# Side-chain replacements in a nanobody against ClpS

The target is the ATP-dependent Clp protease adapter protein ClpS from Cyanobacterium: MSTQVINKPDTKSNTKRRHDPGYKVLLHNDSYNTMEYVVQVLMETVSLSEPQAVSVMMETHQTGVGLVTTCALEHAEFYCESLKSRGLTSTIEPAE

The starting binder is a nanobody: EVQLVESGGGLVQAGGSLRLSCVASGIGAGLKLMAWYRQPPGNERDWVATIYQRTTLYADSVKGRFTVSRDNAKNTLYLQMNSLEPEDTATYYCWDMSRGIWGQGTLVTVSS

This is the structural model for those sequences.
């Protein structure tokens, strides 16, 4: 006798995915890249608006680290690698 | 050689206004990424405002009271300061962030 198991969607699992705080993409200060280049790369690579990119650049300069964006892990890894490929110093970390 | 010269500082009553100017010389390509900083007596330099292309950013302490602007034909950066308060007392510096050059500063004193 073969009994099919009825799979019910796990509502708790779906709720947890929607509450994922994600990962921070961080930009670190360096003395090699000009500040204008940093702004340009942020706009081109992460699609930040000009005000967003200037703000992140200023935060990075003033404090040593700027928050570029917070997003799902796969996107954060992509942005981080893309920023590094353009010569910037970037890391990711869990938002929480 | 590139030089930045600030002017327009002085003594002003609380609630008053001043307009600072920063004239750049020797800058063949013009003004680019520019900022205003201020150094209150006995303290470190604090960021005031940044201007880049169409973007302006302000420190929270001055937002709504100060306006940064520029005139590229005159290679001049401006800071319009309104509703001045005694805590705005400082030496104000312009900074060419693209070239890494500071001006010599202009003193603003706001009295009660």

The site is mostly helical. It offers the hydrophobic side chains of target Met35, Val39, Val54, Met57 and Met58, along with acidic Glu36 and Glu50. The binder meets it with all three CDR loops and framework Trp47. Numbering is sequential along each chain and follows no antibody scheme.

Nothing here is measured: the structures are predicted, and each effect is judged by a computed score for the interface. Every trial alters the reference, meaning the best binder so far, which is initially the starting design.

1. Gln53Lys and Leu57Met both alter CDR2, where Gln53 grazes target Glu50 and Leu57 rests against target Val54 and Ser55. Predicted binding is much weaker, and the reference stays. No reliable complex emerges, so neither replacement can be singled out, though flexible methionine may fit less well than branched leucine.

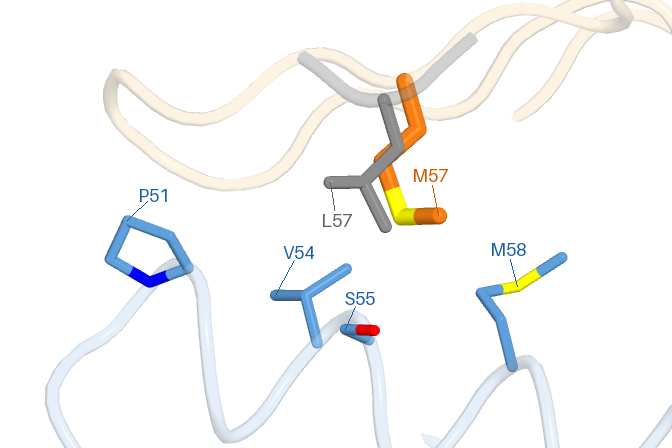
Leu57Met is shown near target Pro51, Val54, Ser55 and Met58, with the old side chain gray, the new one orange and target residues blue. In every panel, a dashed line is a polar contact in that particular model; a bond that most other predictions lack is treated as absent in the text.

2. Leu57Asp puts a charge where leucine meets target Val54 and Ser55, while Ser98Lys replaces a CDR3 serine hydrogen-bonded to target Glu36. The pair is far inferior by the score and is dropped. The binder's position becomes uncertain. A carboxylate beside valine could be costly, as could losing the serine's bond.

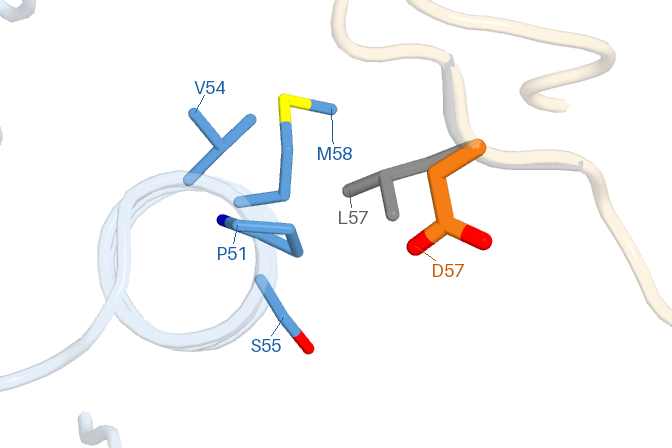
Leu57Asp is overlaid on the reference pose beside target Val54, Ser55 and Met58.

3. Leu33Trp enlarges a CDR1 residue lying against target Met35 and Met57, and Leu57Pro changes the contact with target Val54 and Ser55. This is computed to be highly unfavorable, with no dependable binding geometry. Tryptophan may crowd the methionines, and proline may distort the CDR2 backbone.

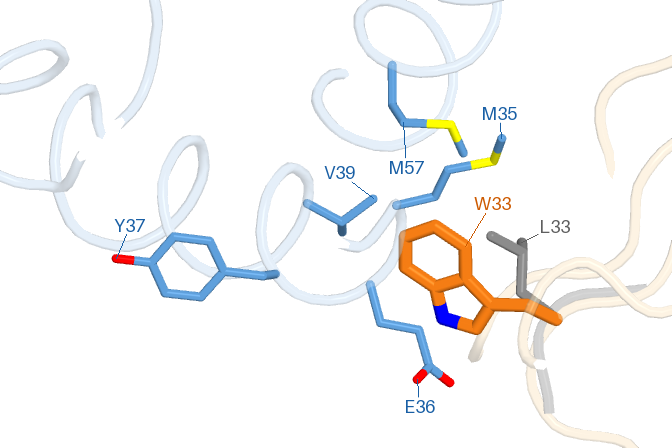
Leu33Trp is overlaid on the reference pose near target Met35, Glu36 and Met57.

4. Thr55Trp accompanies Trp95His. In CDR2, Thr55 hydrogen-bonds to target Glu50 through both backbone and side chain and touches target Pro51 and Val54; in CDR3, Trp95 leans on target His61. Predicted binding weakens sharply. The new contacts cannot be read with confidence, but a bulky indole is unlikely to reproduce threonine's compact, polar fit.

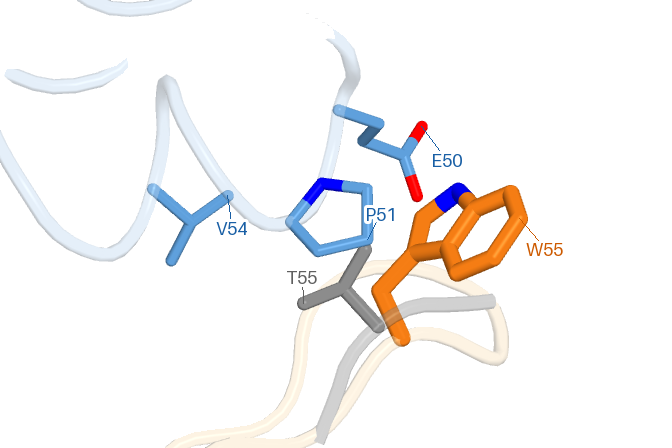
Thr55Trp is overlaid on the reference pose with target Glu50, Pro51 and Val54.

5. Thr50Phe adds a ring where CDR2 meets target Met58, and Gln53Asn shortens the side chain that skims target Glu50. By the score, the variant is greatly inferior, and it cannot be placed reliably. Aromatic rings often pair well with methionine, but there may be too little room here.

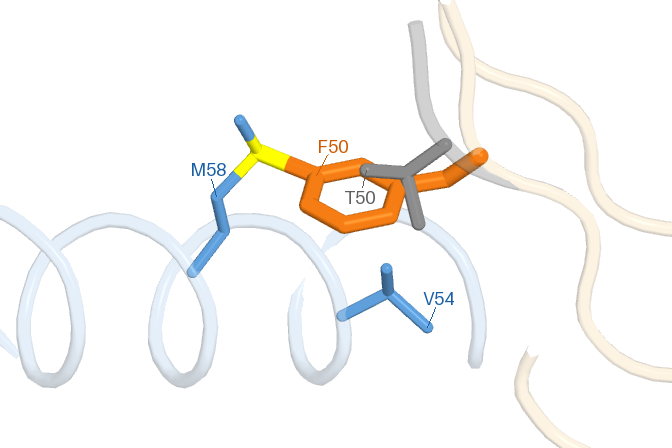
Thr50Phe appears with target Val54 and Met58.

6. Thr55Asp replaces the threonine bonded to target Glu50, while Leu57Val shortens the leucine against target Val54 and Ser55. The combination is computed to be strongly unfavorable and yields no trustworthy complex. Repulsion between the new aspartate and target Glu50 is plausible, and valine's shorter reach may add to the cost.

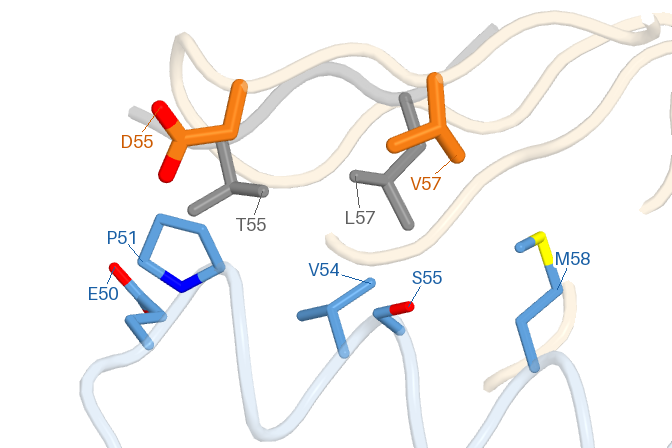
Thr55Asp and Leu57Val appear with target Glu50, Pro51, Val54 and Ser55.

7. Lys32His changes a CDR1 residue touching target Glu36, and Leu57Gly removes the side chain covering target Val54 and Ser55. Predicted binding is far weaker, with the binder's placement unresolved. Glycine probably sacrifices packing and loosens the backbone, while histidine gives up most of the positive charge near the glutamate.

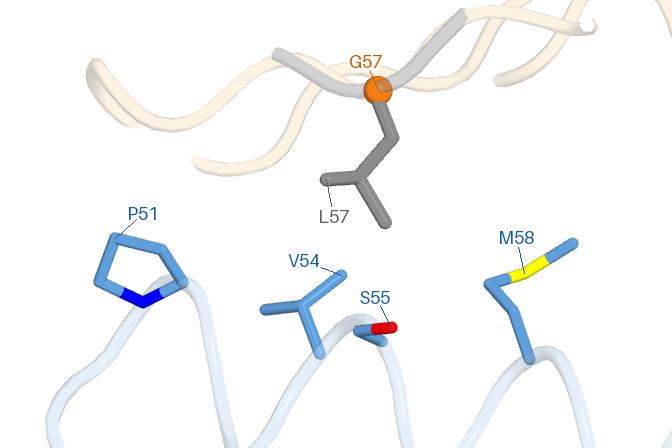
Leu57Gly is overlaid on the reference pose near target Val54, Ser55 and Met58.

8. Thr50Leu and Thr55Val remove two CDR2 hydroxyls, the first beside target Met58 and the second bonded to target Glu50. The result is inferior by the score and is not kept. Both new side chains preserve the packing, but position 55 loses its hydrogen bonds. Binder Arg54 also loses its backbone bond to target Glu50, and binder Tyr52 leaves target Val39. Valine resembles threonine in shape, so the missing hydroxyl at 55 is a likely cause, although Leu50 may contribute.

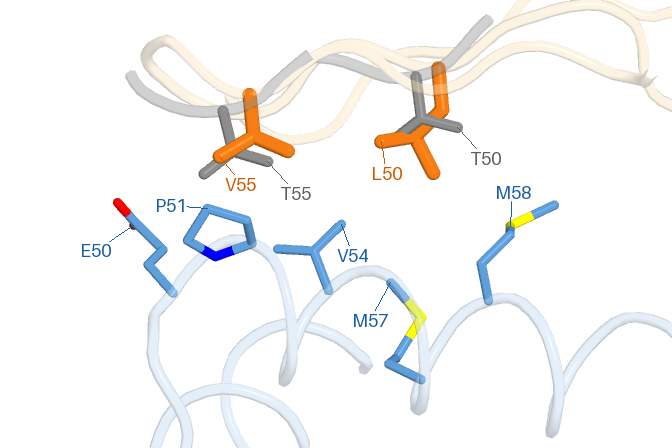
Thr55Val and Thr50Leu appear with target Glu50, Pro51, Val54 and Met58.

9. Tyr52Ala removes a CDR2 ring spanning target Glu36, Val39, Glu50 and Val54, and Thr55Glu replaces a hydrogen-bond partner of target Glu50. The computed effect is highly unfavorable, and no credible arrangement is found. The pair probably leaves a gap in the interface while bringing like charges together.

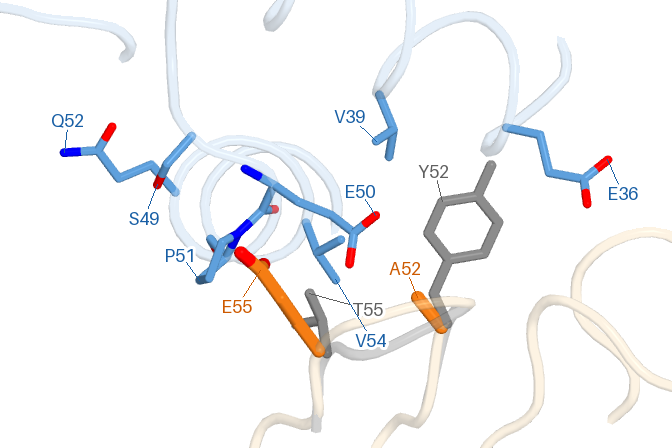
Tyr52Ala and Thr55Glu are overlaid on the reference pose with target Glu36, Val39, Glu50 and Val54.

10. Tyr52Asp swaps that same ring for an acid, while Arg54Trp changes a CDR2 residue whose backbone bonds to target Glu50. Much weaker binding is predicted, leaving the starting design as the reference. The complex is too uncertain to interpret, but aspartate seems poorly suited to a position among valines and glutamates.

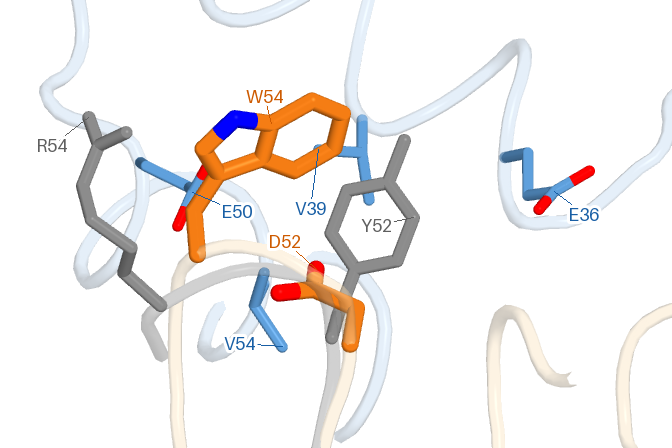
Tyr52Asp and Arg54Trp are overlaid on the reference pose with target Glu36, Val39, Glu50 and Val54.

11. Lys32Arg and Arg54His replace the lysine against target Glu36 and the arginine whose backbone bonds to target Glu50. The variant is superior by the score and becomes the reference. Arg32 keeps the packing and adds a salt bridge to target Glu36, while His54 retains the backbone bond. The salt bridge, helped by arginine's broad guanidinium group, is the likelier explanation, but neither replacement is tested alone.

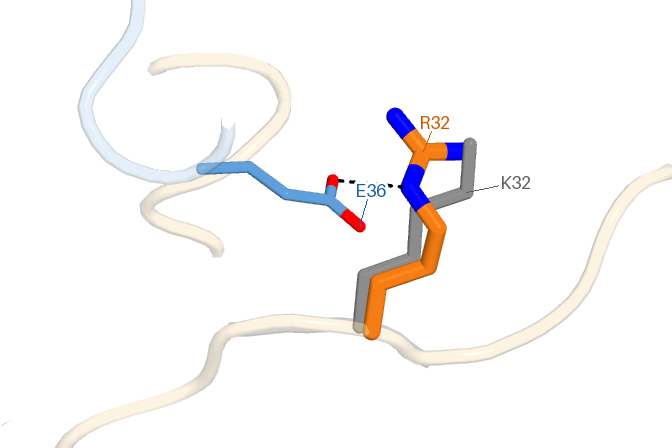
Lys32Arg appears beside target Glu36.

12. Leu33Glu, on its own, puts an acid where leucine touches target Met35 and Met57. Predicted binding is far weaker, so leucine stays. Glu33 makes no lasting contact. Binder Arg32 loses its packing and binder Ser98 its hydrogen bond with target Glu36, and binder His54 loses its bond to target Glu50. A charge at this hydrophobic patch appears to unsettle all three loops.

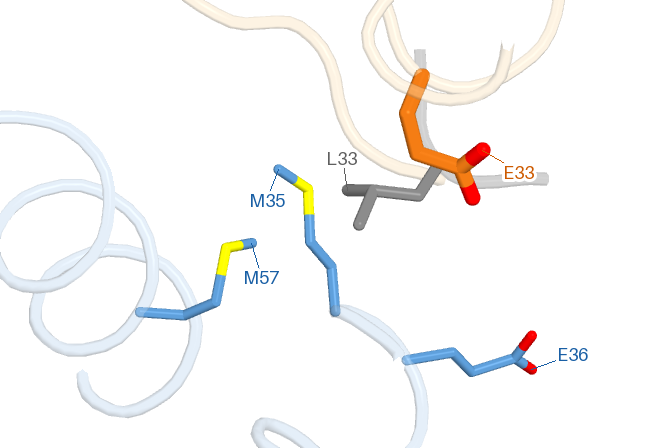
Leu33Glu appears with target Met35, Glu36 and Met57.

13. Gly30Asn alters a CDR1 position with no persistent target contact, and Trp95Thr removes a ring that touches target Met35 and His61 in the current reference. The pair is computed to be favorable, and both replacements carry forward. Neither new residue holds a contact with the target, and binder Met97 loses one with target Met57. The contacts do not explain this gain.

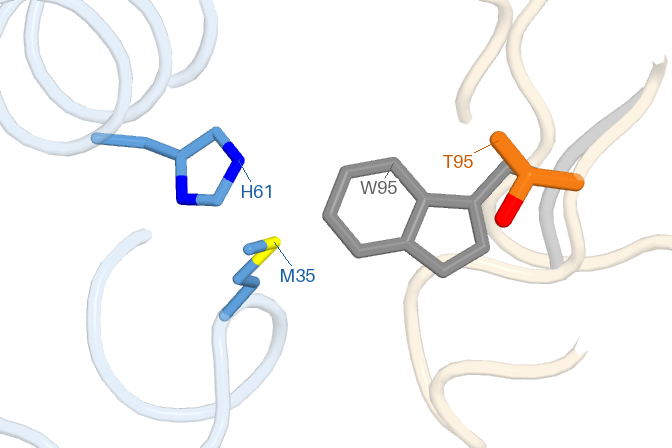
Trp95Thr appears with target Met35 and His61.

14. Leu33His is paired with Leu57Met. Leu33 now touches target Met35, Glu36 and Met57, while Leu57 touches target Val54, Ser55 and Met58. The variant is far inferior by the score and is set aside. It has no reliable placement, but polar histidine may suit the methionine patch poorly, as glutamate seems to. Leu57Met may share the blame.

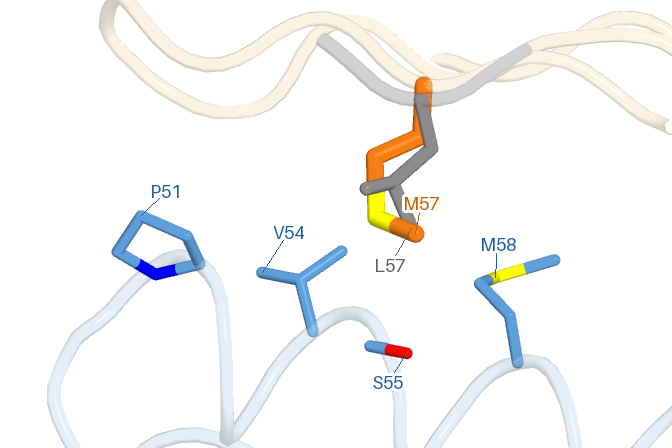
Leu57Met appears with target Pro51, Val54, Ser55 and Met58.

15. Thr50Glu brings a charge to the contact with target Met58, and Gln53Tyr enlarges the residue brushing target Glu50. Predicted binding becomes much weaker, and the reference holds. With the geometry unresolved, one possible reason is that position 50 lacks space, which would also fit the phenylalanine and leucine trials.

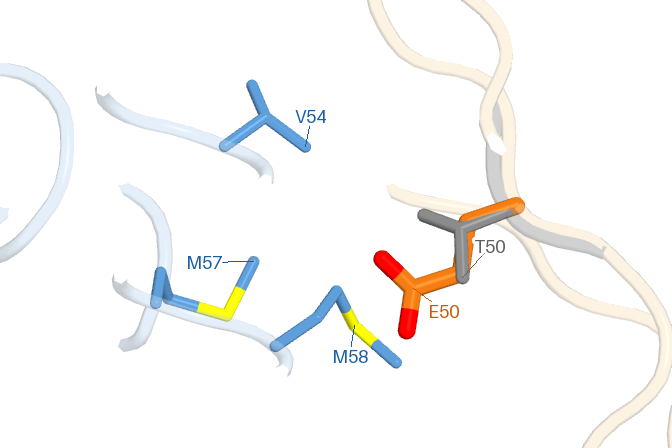
Thr50Glu is overlaid on the reference pose with target Val54, Met57 and Met58.

16. Ser98Asp alone replaces the CDR3 serine hydrogen-bonded to target Glu36. Predicted binding is much stronger, making this the reference. Asp98 nestles against target Thr34 and Met35 and hydrogen-bonds to the backbone of target Met35 and Glu36. Binder Tyr52 also gains a hydrogen bond to target Glu36. Backbone NH groups at the start of a helix are good partners for a carboxylate, and these bonds probably outweigh repulsion from the nearby Glu36 side chain.

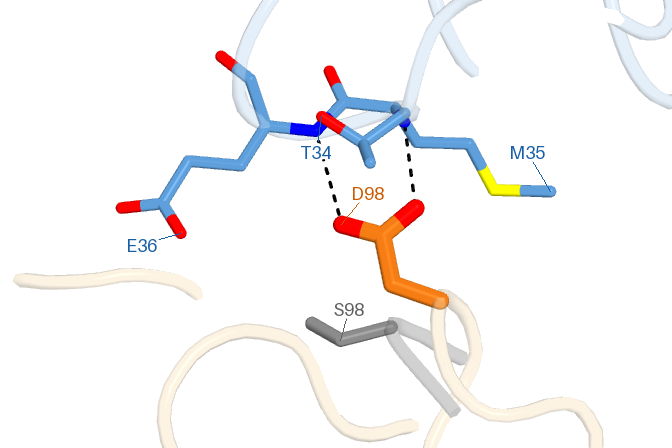
Ser98Asp appears with target Thr34, Met35 and Glu36.

The best design overall carries Gly30Asn, Lys32Arg, Arg54His, Trp95Thr and Ser98Asp. It is far superior to the start by the score, and its interface is predicted with confidence.

Its sequence is: EVQLVESGGGLVQAGGSLRLSCVASGIGANLRLMAWYRQPPGNERDWVATIYQHTTLYADSVKGRFTVSRDNAKNTLYLQMNSLEPEDTATYYCTDMDRGIWGQGTLVTVSS

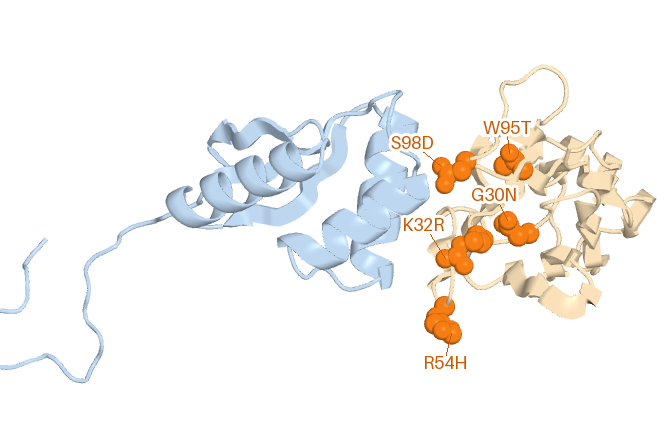
The whole final complex is shown with the target pale blue, the binder pale orange and side chains that differ from the start as orange spheres.

Against this target, the predictions favor hydrophobic packing bordered by well-placed polar groups. The clearest evidence comes from single replacements: leucine is preferred to glutamate at binder position 33, against target Met35 and Met57, and aspartate to serine at 98, where it reaches the target backbone.

Paired replacements give less certain guidance. They favor binder Arg32 for its salt bridge to target Glu36, Thr55 for hydrogen bonds to target Glu50, a compact Thr50 against target Met58, and Leu57 over target Val54 and Ser55. They also favor binder Tyr52, which packs broadly and, in the final model, hydrogen-bonds to target Glu36 and Gln40. Binder position 54 bonds through its backbone and accepts histidine, while 95 can do without a large ring. Binder Trp47 and Met97 both touch target Met58 but remain untested.

The predictions argue against acids at binder positions 33, 50, 52, 55 and 57, extra bulk at 33, 50 and 55, and loss of the Tyr52 ring or Thr55 hydroxyl. They favor a charged side chain where it has a specific partner, whether an opposite charge or an exposed stretch of backbone.